Client: How does a small binder hold a patch of aromatic and aliphatic side chains surrounded by both acids and bases? The target is a B30.2/SPRY domain-containing protein from Neognathae, a group of birds, and the binder is a 64-residue helical minibinder.

Target: MDIDLSQLDVTLDPATAGPEVILSEDLKEATWGRPRCQWPEAPGRFDTDPCMLGSEGFTSGRHYWEVEASGRFWAVGVARESVQRKGRILFKPNTEIWGLQKYDELCVALTAPSNTSVPLLNGEIGVYLDYEVGQVSFYAVSSRQRIFTFPVASFSGERVFPYFCVLLSTIKLSPKG

Starting binder: MSKKEIEKVVKELGKDFEKLVKENGKLNFQIIKSIWFKMEEEGYDPDEYFKVFKKLYVKKYLLQ

Modelled complex:
């Protein structure tokens, strides 16, 4: 892992938060809550899955942030701005979302045509985006081990955001380092 | 509840699960959420029943 990169100070965008998402006051934590959380309807809000985006998106450069994910089911990664917000989200590899998902003791990368098994992640996960070359990579922060790197991604000039999903789980963004 | 009784319930839920995965084209969190809530609605302890459900169904479809 390249430790010379400045860690991005990621905050969660409440305007995108889906149902059953409880956000902390400082927008650094998301926890899955009771069904039918009463978020107001908004064009960019996920209406079905308990997902949300980071507040800042990118069209250039290299970016790195760390997230602690705990609980049963979660997703972390990056998503195109055009990611589907309404209705059932179909994970189309190399088109919308580049992420890792945990299903209890099972972890996968969202690859095509089928998901790829990755080591079970415990603790903090480093997410690395190099928009210039289309690289999305994931690291186990404690061991500095690279967990997975997606095949070269095409963002088609579109803005790309940090992406998170919680289900019976909590994610916590690391303080600015 | 005996393991046999739990498996019987889980297999009935598995029919609904497989239909949802087929209709969606891929497993996602919405499908897991619906099965979890259905267990709660029908009075089954999800911690107990989902453990068996996961072994029989979730792993099979996660990597397809």
């Amino acid at each position: 892992m390249d430790i010379d990169l400045s860690q991005l100070d990621v905050t969660l965008d409440p305007a995108t938060a889906g149902p059953e998402v409880i956000l902390s006051e400082d927008l650094k934590e998301a926890t899955w809550g009771r069904p039918r959380c009463q978020w107001p309807e908004a064009p960019g809000r996920f209406d079905t899955d308990p997902c949300m985006l980071g507040s800042e998106g990118f069209t250039s450069g290299r970016h790195y942030w760390e997230v602690e994910a705990s609980g049963r089911f979660w997703a972390v990664g990056v998503a195109r701005e055009s990611v589907q917000r309404k209705g059932r989200i179909l994970f189309k590899p190399n088109t919308e979302i580049w992420g890792l998902q945990k299903y209890d003791e099972l972890c996968v990368a969202l690859t095509a045509p089928s998901n790829t098994s990755v080591p079970l992640l415990n603790g903090e996960i480093g997410v690395y985006l190099d928009y210039e070359v289309g690289q999305v990579s994931f690291y186990a922060v404690s061991s500095r081990q690279r967990i997975f790197t997606f095949p070269v991604a095409s963002f088609s000039g579109e803005r790309v955001f940090p992406y998170f999903c919680v289900l019976l789980s909590t994610i916590k963004l690391s303080p600015k380092g | 509840m005996s393991k046999k009784e739990i498996e019987k319930v889980v297999k009935e839920l598995g029919k609904d699960f497989e239909k949802l995965v087929k209709e969606n084209g891929k497993l996602n969190f919405q499908i897991i959420k619906s099965i979890w809530f259905k267990m709660e609605e029908e009075g089954y302890d999800p911690d107990e029943y989902f453990k068996v459900f996961k072994k029989l169904y979730v792993k099979k479809y996660l990597l397809q």

Consultant: It has to cover the nonpolar surface while leaving nearby charges a partner or access to water. Every structure and effect we discuss is computed from a prediction of the interface, not measured. Each step is compared with the reference, the best design so far.

Client: The first step is L62T/Q64D. Binder L62, in helix 3, rests on target Y103, L106 and V108, with a backbone hydrogen bond to N115. Terminal Q64 only grazes target P113, S114 and N115. Is the pair worth keeping?

Consultant: No, predicted binding declines sharply, and no reliable bound arrangement emerges. Threonine may be too short and polar for that hydrophobic patch, but the aspartate could also contribute.

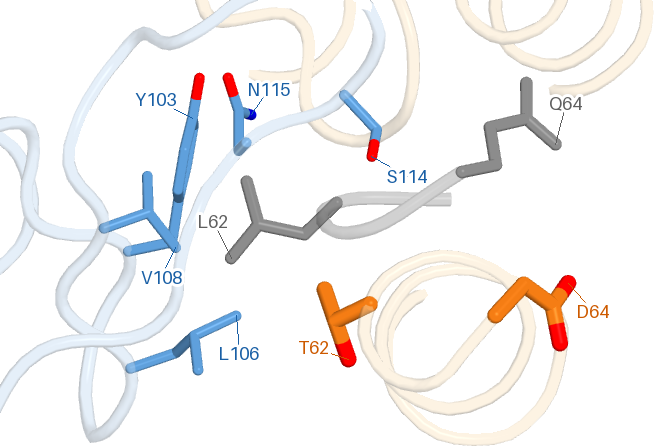
L62T/Q64D near target Y103, L106, V108, S114 and N115, with old side chains gray, new ones orange and target residues blue. Here and below, any dashes link polar atoms that lie close in one sampled model; the description keeps to bonds found in a majority of the models.

Client: Loop residue N28 hydrogen-bonds to the backbone of target I89. Would predicted binding suffer with N28->R?

Consultant: Yes, it is predicted to suffer. Arginine forms a salt bridge with target D49 and touches F91, but the backbone bond goes, as does binder L63's contact with target N115. The new charge pair apparently does not repay those losses.

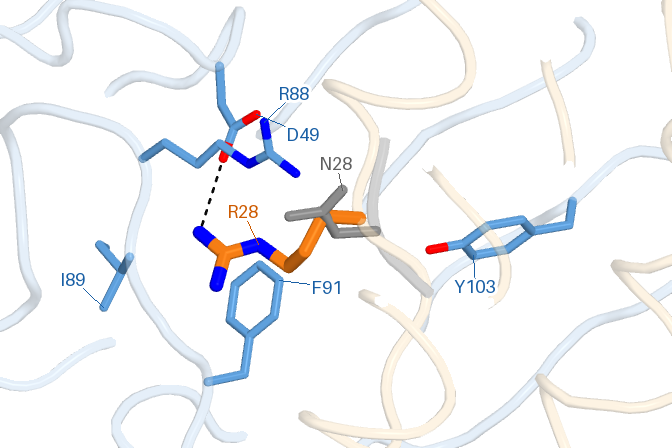
N28R with target D49, R88, I89 and F91.

Client: In helix 2, F29 sits among target F73, W74, Q101, Y103, C165 and L167. K33 pairs with target E20, lies against L167 and hydrogen-bonds to the T48 backbone. Does F29Y/K33L compromise modelled binding?

Consultant: Yes, severely in the prediction, which cannot place the binder with confidence. A hydroxyl enters a largely nonpolar pocket and a salt bridge becomes impossible; this step cannot separate the two.

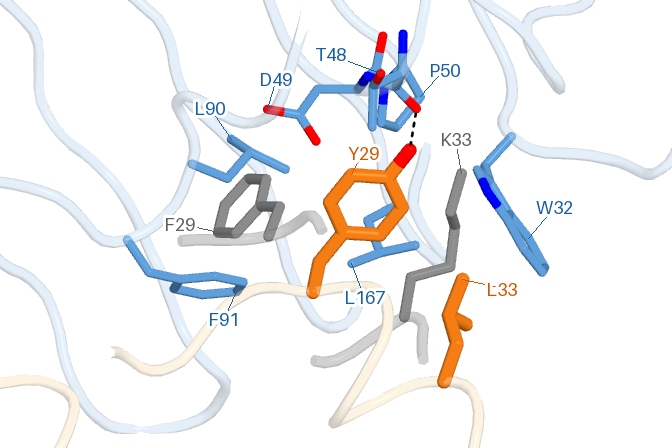
F29Y/K33L with target T48, D49, F91 and L167.

Client: F37, in helix 2, touches target W32. Is weaker binding predicted for F37->Y?

Consultant: No, better binding is predicted. The ring stays on target W32 and now also contacts and hydrogen-bonds to E20 and R34, although binder L63 loses target N115. Tyrosine plausibly suits a spot where aromatic surface meets charges. This becomes the reference.

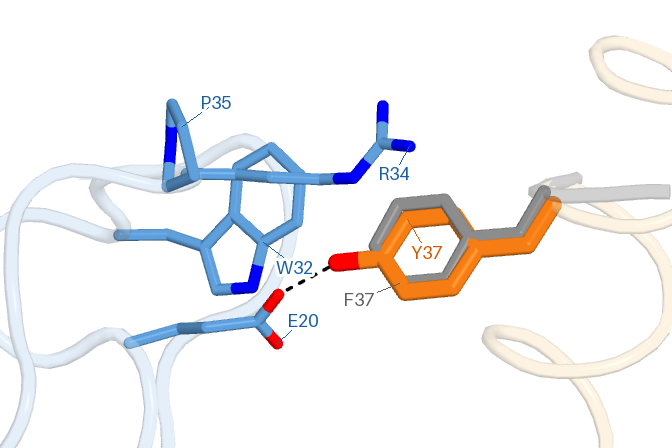
F37Y with target E20, W32 and R34.

Client: What is the expected outcome of F29->Y alone? The phenylalanine's pocket here also includes target A75.

Consultant: Likely greatly impaired, with no trustworthy bound structure. The hydroxyl is enough to do this, perhaps because it crowds the pocket or is costly to strip of water.

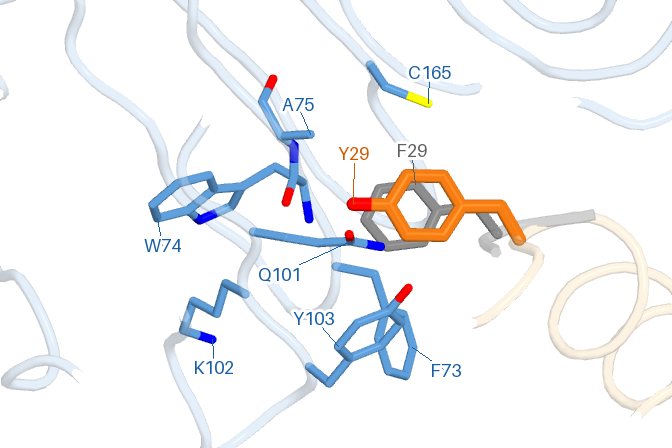
F29Y with target F73, W74, A75, Q101, Y103 and C165.

Client: Binder I32, in helix 2, lies against target F73, Y103 and L167, while Y37 engages target E20, W32 and R34. Would I32M/Y37R be expected to raise or lower binding?

Consultant: It is predicted to lower it. Methionine keeps target F73 and Y103 but loses L167. Arginine pairs with target E20 but leaves W32 and R34. Binder W36 gains target F73, yet both edited positions lose nonpolar contact, and either could be responsible.

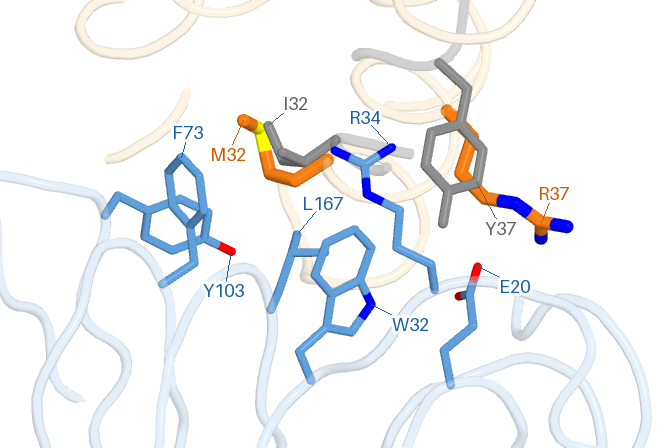
I32M/Y37R with target E20, W32, R34, F73, Y103 and L167.

Client: N24, in helix 1, touches target L90, and L62 covers target Y103, L106 and V108. Would N24Y/L62Y be worth adopting?

Consultant: No, predicted binding falls steeply. Both tyrosines keep those neighbours, but position 62 loses its backbone bond to target N115. Binder F50 gains target Y103 as F29 loses it, and binder K54 loses contact with target D104 and E105. Extra bulk may shift the helices, though neither edit is isolated.

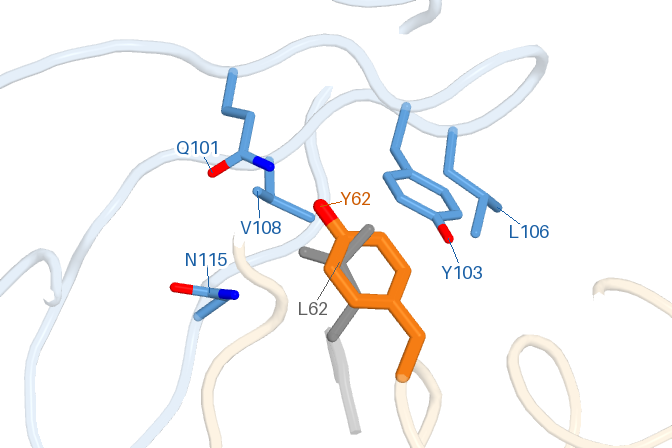
L62Y with target Y103, L106, V108 and N115.

Client: Loop residue L27 leans on target Y103, and E40, in helix 2, forms a salt bridge with target R34. Would computed binding suffer with L27F/E40D?

Consultant: Yes, it is expected to suffer badly. Phenylalanine still touches target Y103 and aspartate still pairs with R34, so the contacts do not explain the drop.

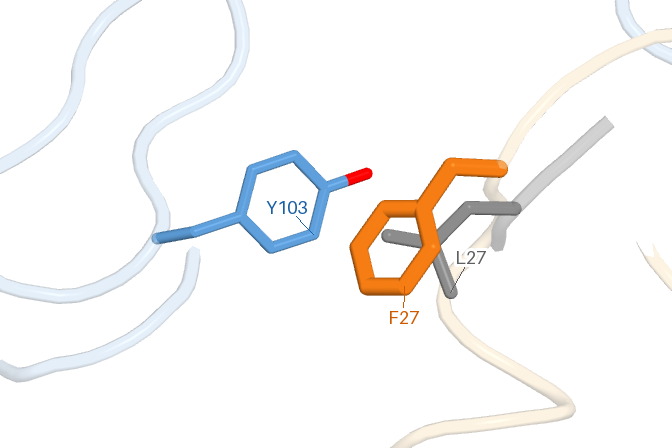
L27F with target Y103.

Client: N24 touches target L90, and loop residue K26 hydrogen-bonds to target N115 and the T111 backbone. Does N24E/K26R compromise modelled binding?

Consultant: No, it is a predicted improvement. Glutamate trades target L90 for a salt bridge with R88. Arginine keeps both of lysine's partners and adds the target P113 backbone, as its several hydrogen-bond donors allow. Binder K33 loses its bond to target T48. Either edit could supply the gain, and both enter the reference.

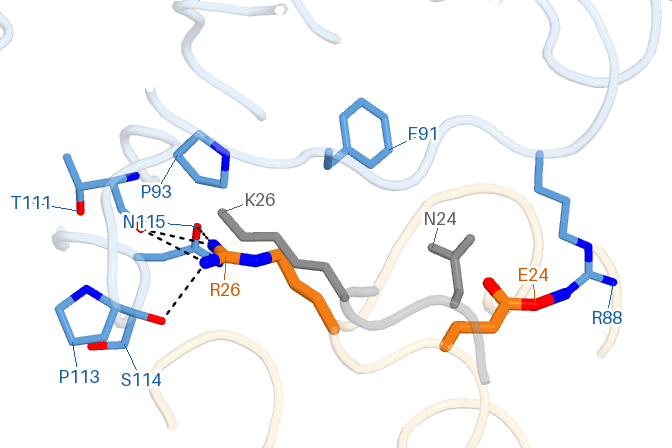
N24E/K26R with target R88, T111, P113 and N115.

Client: E42, in helix 2, has no lasting contact with the target. Is weaker binding expected from E42->Q?

Consultant: No, comparable binding is expected. Glutamine also stays clear of the target, so this charge seems to matter little. The reference keeps E42.

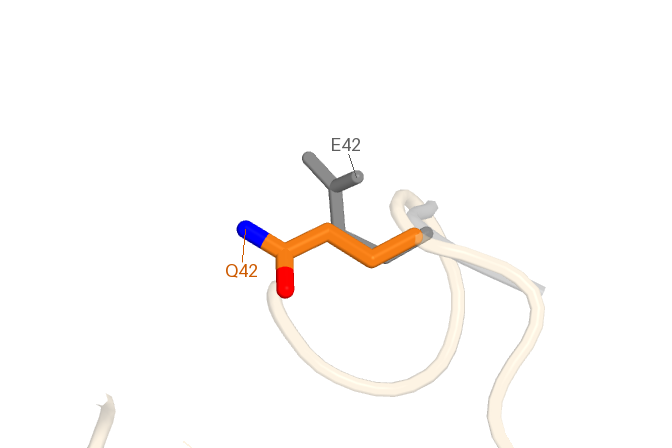
E42Q, with no target residue near enough to draw.

Client: W36, in helix 2, lies against target R72 and L168. What should I expect from W36->D?

Consultant: Predicted binding is much impaired. Aspartate pairs with target R34 and still touches L168, but leaves R72. Other contacts rearrange, with binder R26 losing target P113 and binder K59 losing target L106. A small acid probably cannot replace the broad indole face, which suits both arginine and leucine.

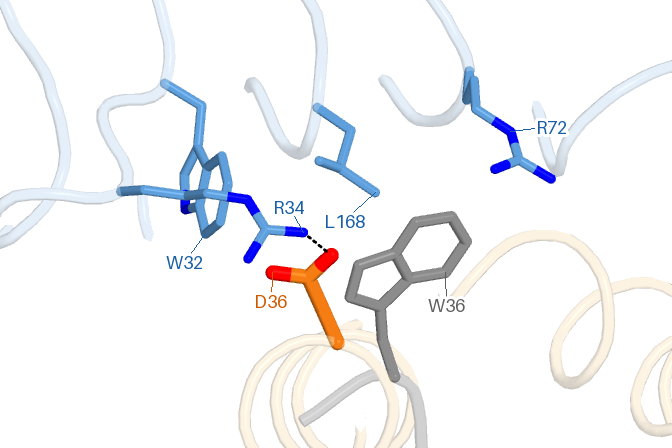
W36D with target W32, R34, R72 and L168.

Client: F29 fills its pocket, and L63, near the binder's end, touches target S117. Is F29I/L63Q predicted to raise or lower binding?

Consultant: It is expected to lower it. Isoleucine keeps most of the pocket, adding target A75 and a backbone bond to Y103, but loses Q101. Glutamine hydrogen-bonds to target S117, while binder V58 loses target Y103. A branched chain may fill the pocket less well than a flat ring, though the glutamine could share the blame.

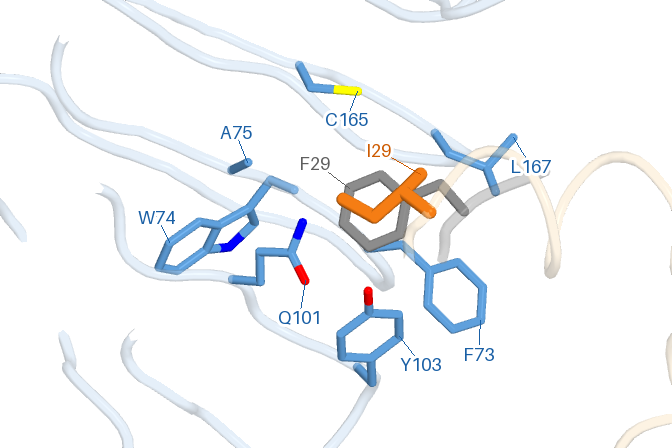
F29I with target F73, W74, A75, Q101, Y103, C165 and L167.

Client: Q30, in helix 2, touches target T48 and R88 and hydrogen-bonds to the T48 backbone. K54, in helix 3, bridges target D104 and E105, despite lying near R72. Is Q30E/K54N worth keeping?

Consultant: No, modelled binding declines heavily. Glutamate loses the backbone bond and sits near the like charge of target D49. Asparagine hydrogen-bonds to target D104, but both salt bridges vanish. Each edit plausibly worsens the charge match.

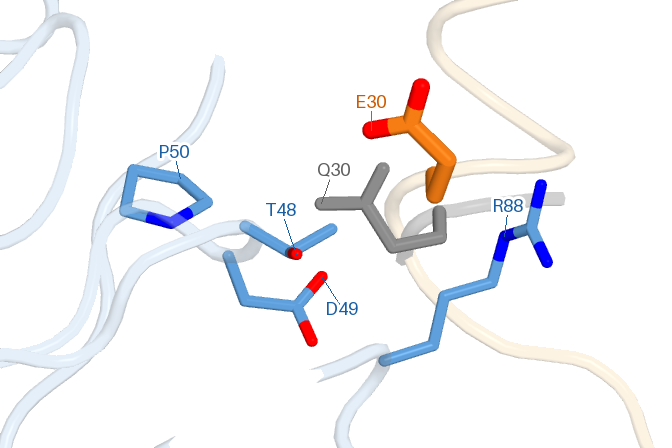
Q30E with target T48, D49, P50 and R88.

Client: With E24 and R26 present, F29 still contacts target F73, W74, Q101, Y103, C165 and L167. Would predicted binding suffer from F29->Y here?

Consultant: Yes, the predicted loss is again large. This time a bound structure emerges, with tyrosine hydrogen-bonded to the target W74 backbone but no longer touching Q101. Even with a partner, the hydroxyl seems to cost more than it returns.

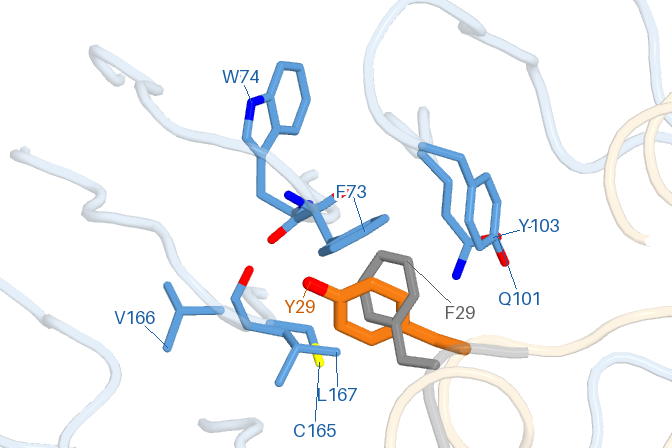
F29Y with target F73, W74, Q101, Y103, C165 and L167.

Client: Y37 now hydrogen-bonds to target E20 and rests on W32 and R34. Does reverting with Y37->F compromise computed binding?

Consultant: No, it roughly matches the reference in the prediction. Phenylalanine loses the bond but keeps target W32 and R34, whereas originally it reached only W32. Ring contact may therefore matter more than the hydroxyl, whose benefit seems to depend on the rest of the design. The reference keeps Y37.

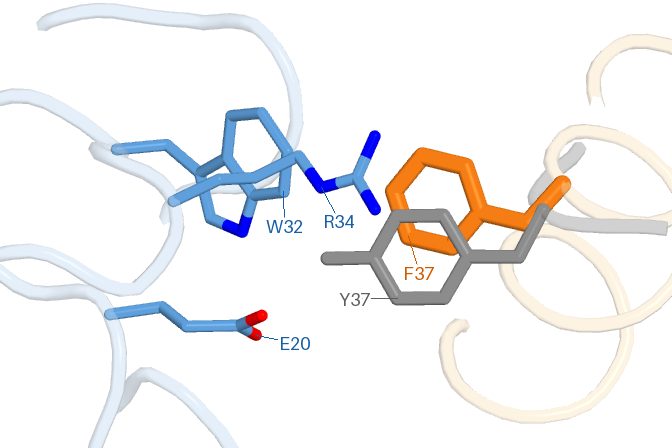
Y37F with target E20, W32 and R34.

Client: L27 touches target Y103, and E40 pairs with target R34. Is weaker binding expected from L27A/E40A?

Consultant: Yes, much weaker binding is predicted. A27 hardly reaches target Y103, A40 loses the salt bridge, and binder E24 and R26 shift toward other partners. Lost reach could explain it, but the earlier pair here kept its contacts and also fell, so precise fit may matter at one or both positions.

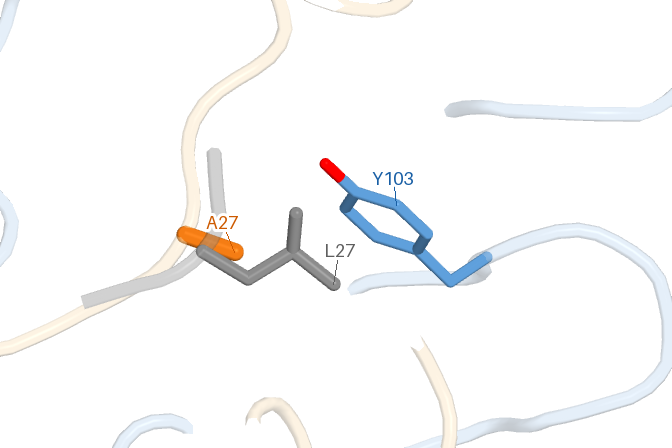
L27A with target Y103.

Client: F29 occupies its pocket, and Y37 meets target E20, W32 and R34. What is expected of F29L/Y37R?

Consultant: Modelled binding is strongly impaired. Leucine retains target Y103, C165 and L167 but loses F73, W74 and Q101. Arginine again pairs with target E20 while leaving W32 and R34. Losing either ring could account for the drop.

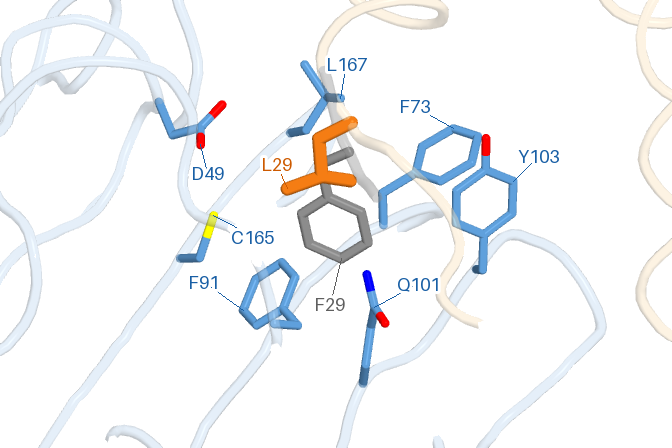
F29L with target F73, Q101, Y103, C165 and L167.

Client: Which design comes out best overall?

Consultant: The one carrying N24E/K26R/F37Y. Its modelled interface is confident, and it is predicted to bind far better than the start.

Final binder: MSKKEIEKVVKELGKDFEKLVKEEGRLNFQIIKSIWYKMEEEGYDPDEYFKVFKKLYVKKYLLQ

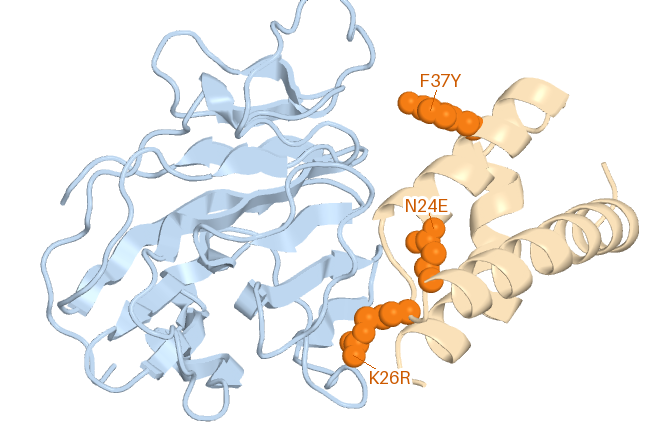
The whole final complex, with the target pale blue, the binder pale orange and side chains that differ from the start as orange spheres.

Client: So what does this target want from a binder?

Consultant: The predictions favor a hydrophobic centre, with binder F29 in the pocket between target F73, Y103 and L167, and W36 against target R72 and L168. Single edits support both. They also favor keeping binder L27, I32 and L62 around target Y103, although those change only in paired edits, and an aromatic ring at binder position 37 beside target W32 and R34.

Around the rim they favor matched charges: binder E24 with target R88, K33 with E20, E40 with R34, and K54 with D104 and E105. Binder R26 and Q30 add hydrogen bonds to the target backbone. These rim assignments also rest on paired edits.

They disfavor a hydroxyl at binder position 29 and, less certainly, an aliphatic replacement there or an acid at position 30, near target D49. Above all, avoid giving up a fitted contact just to gain a salt bridge: binder R28, D36 and R37 each make one, and every design carrying them is predicted to bind less well than its reference.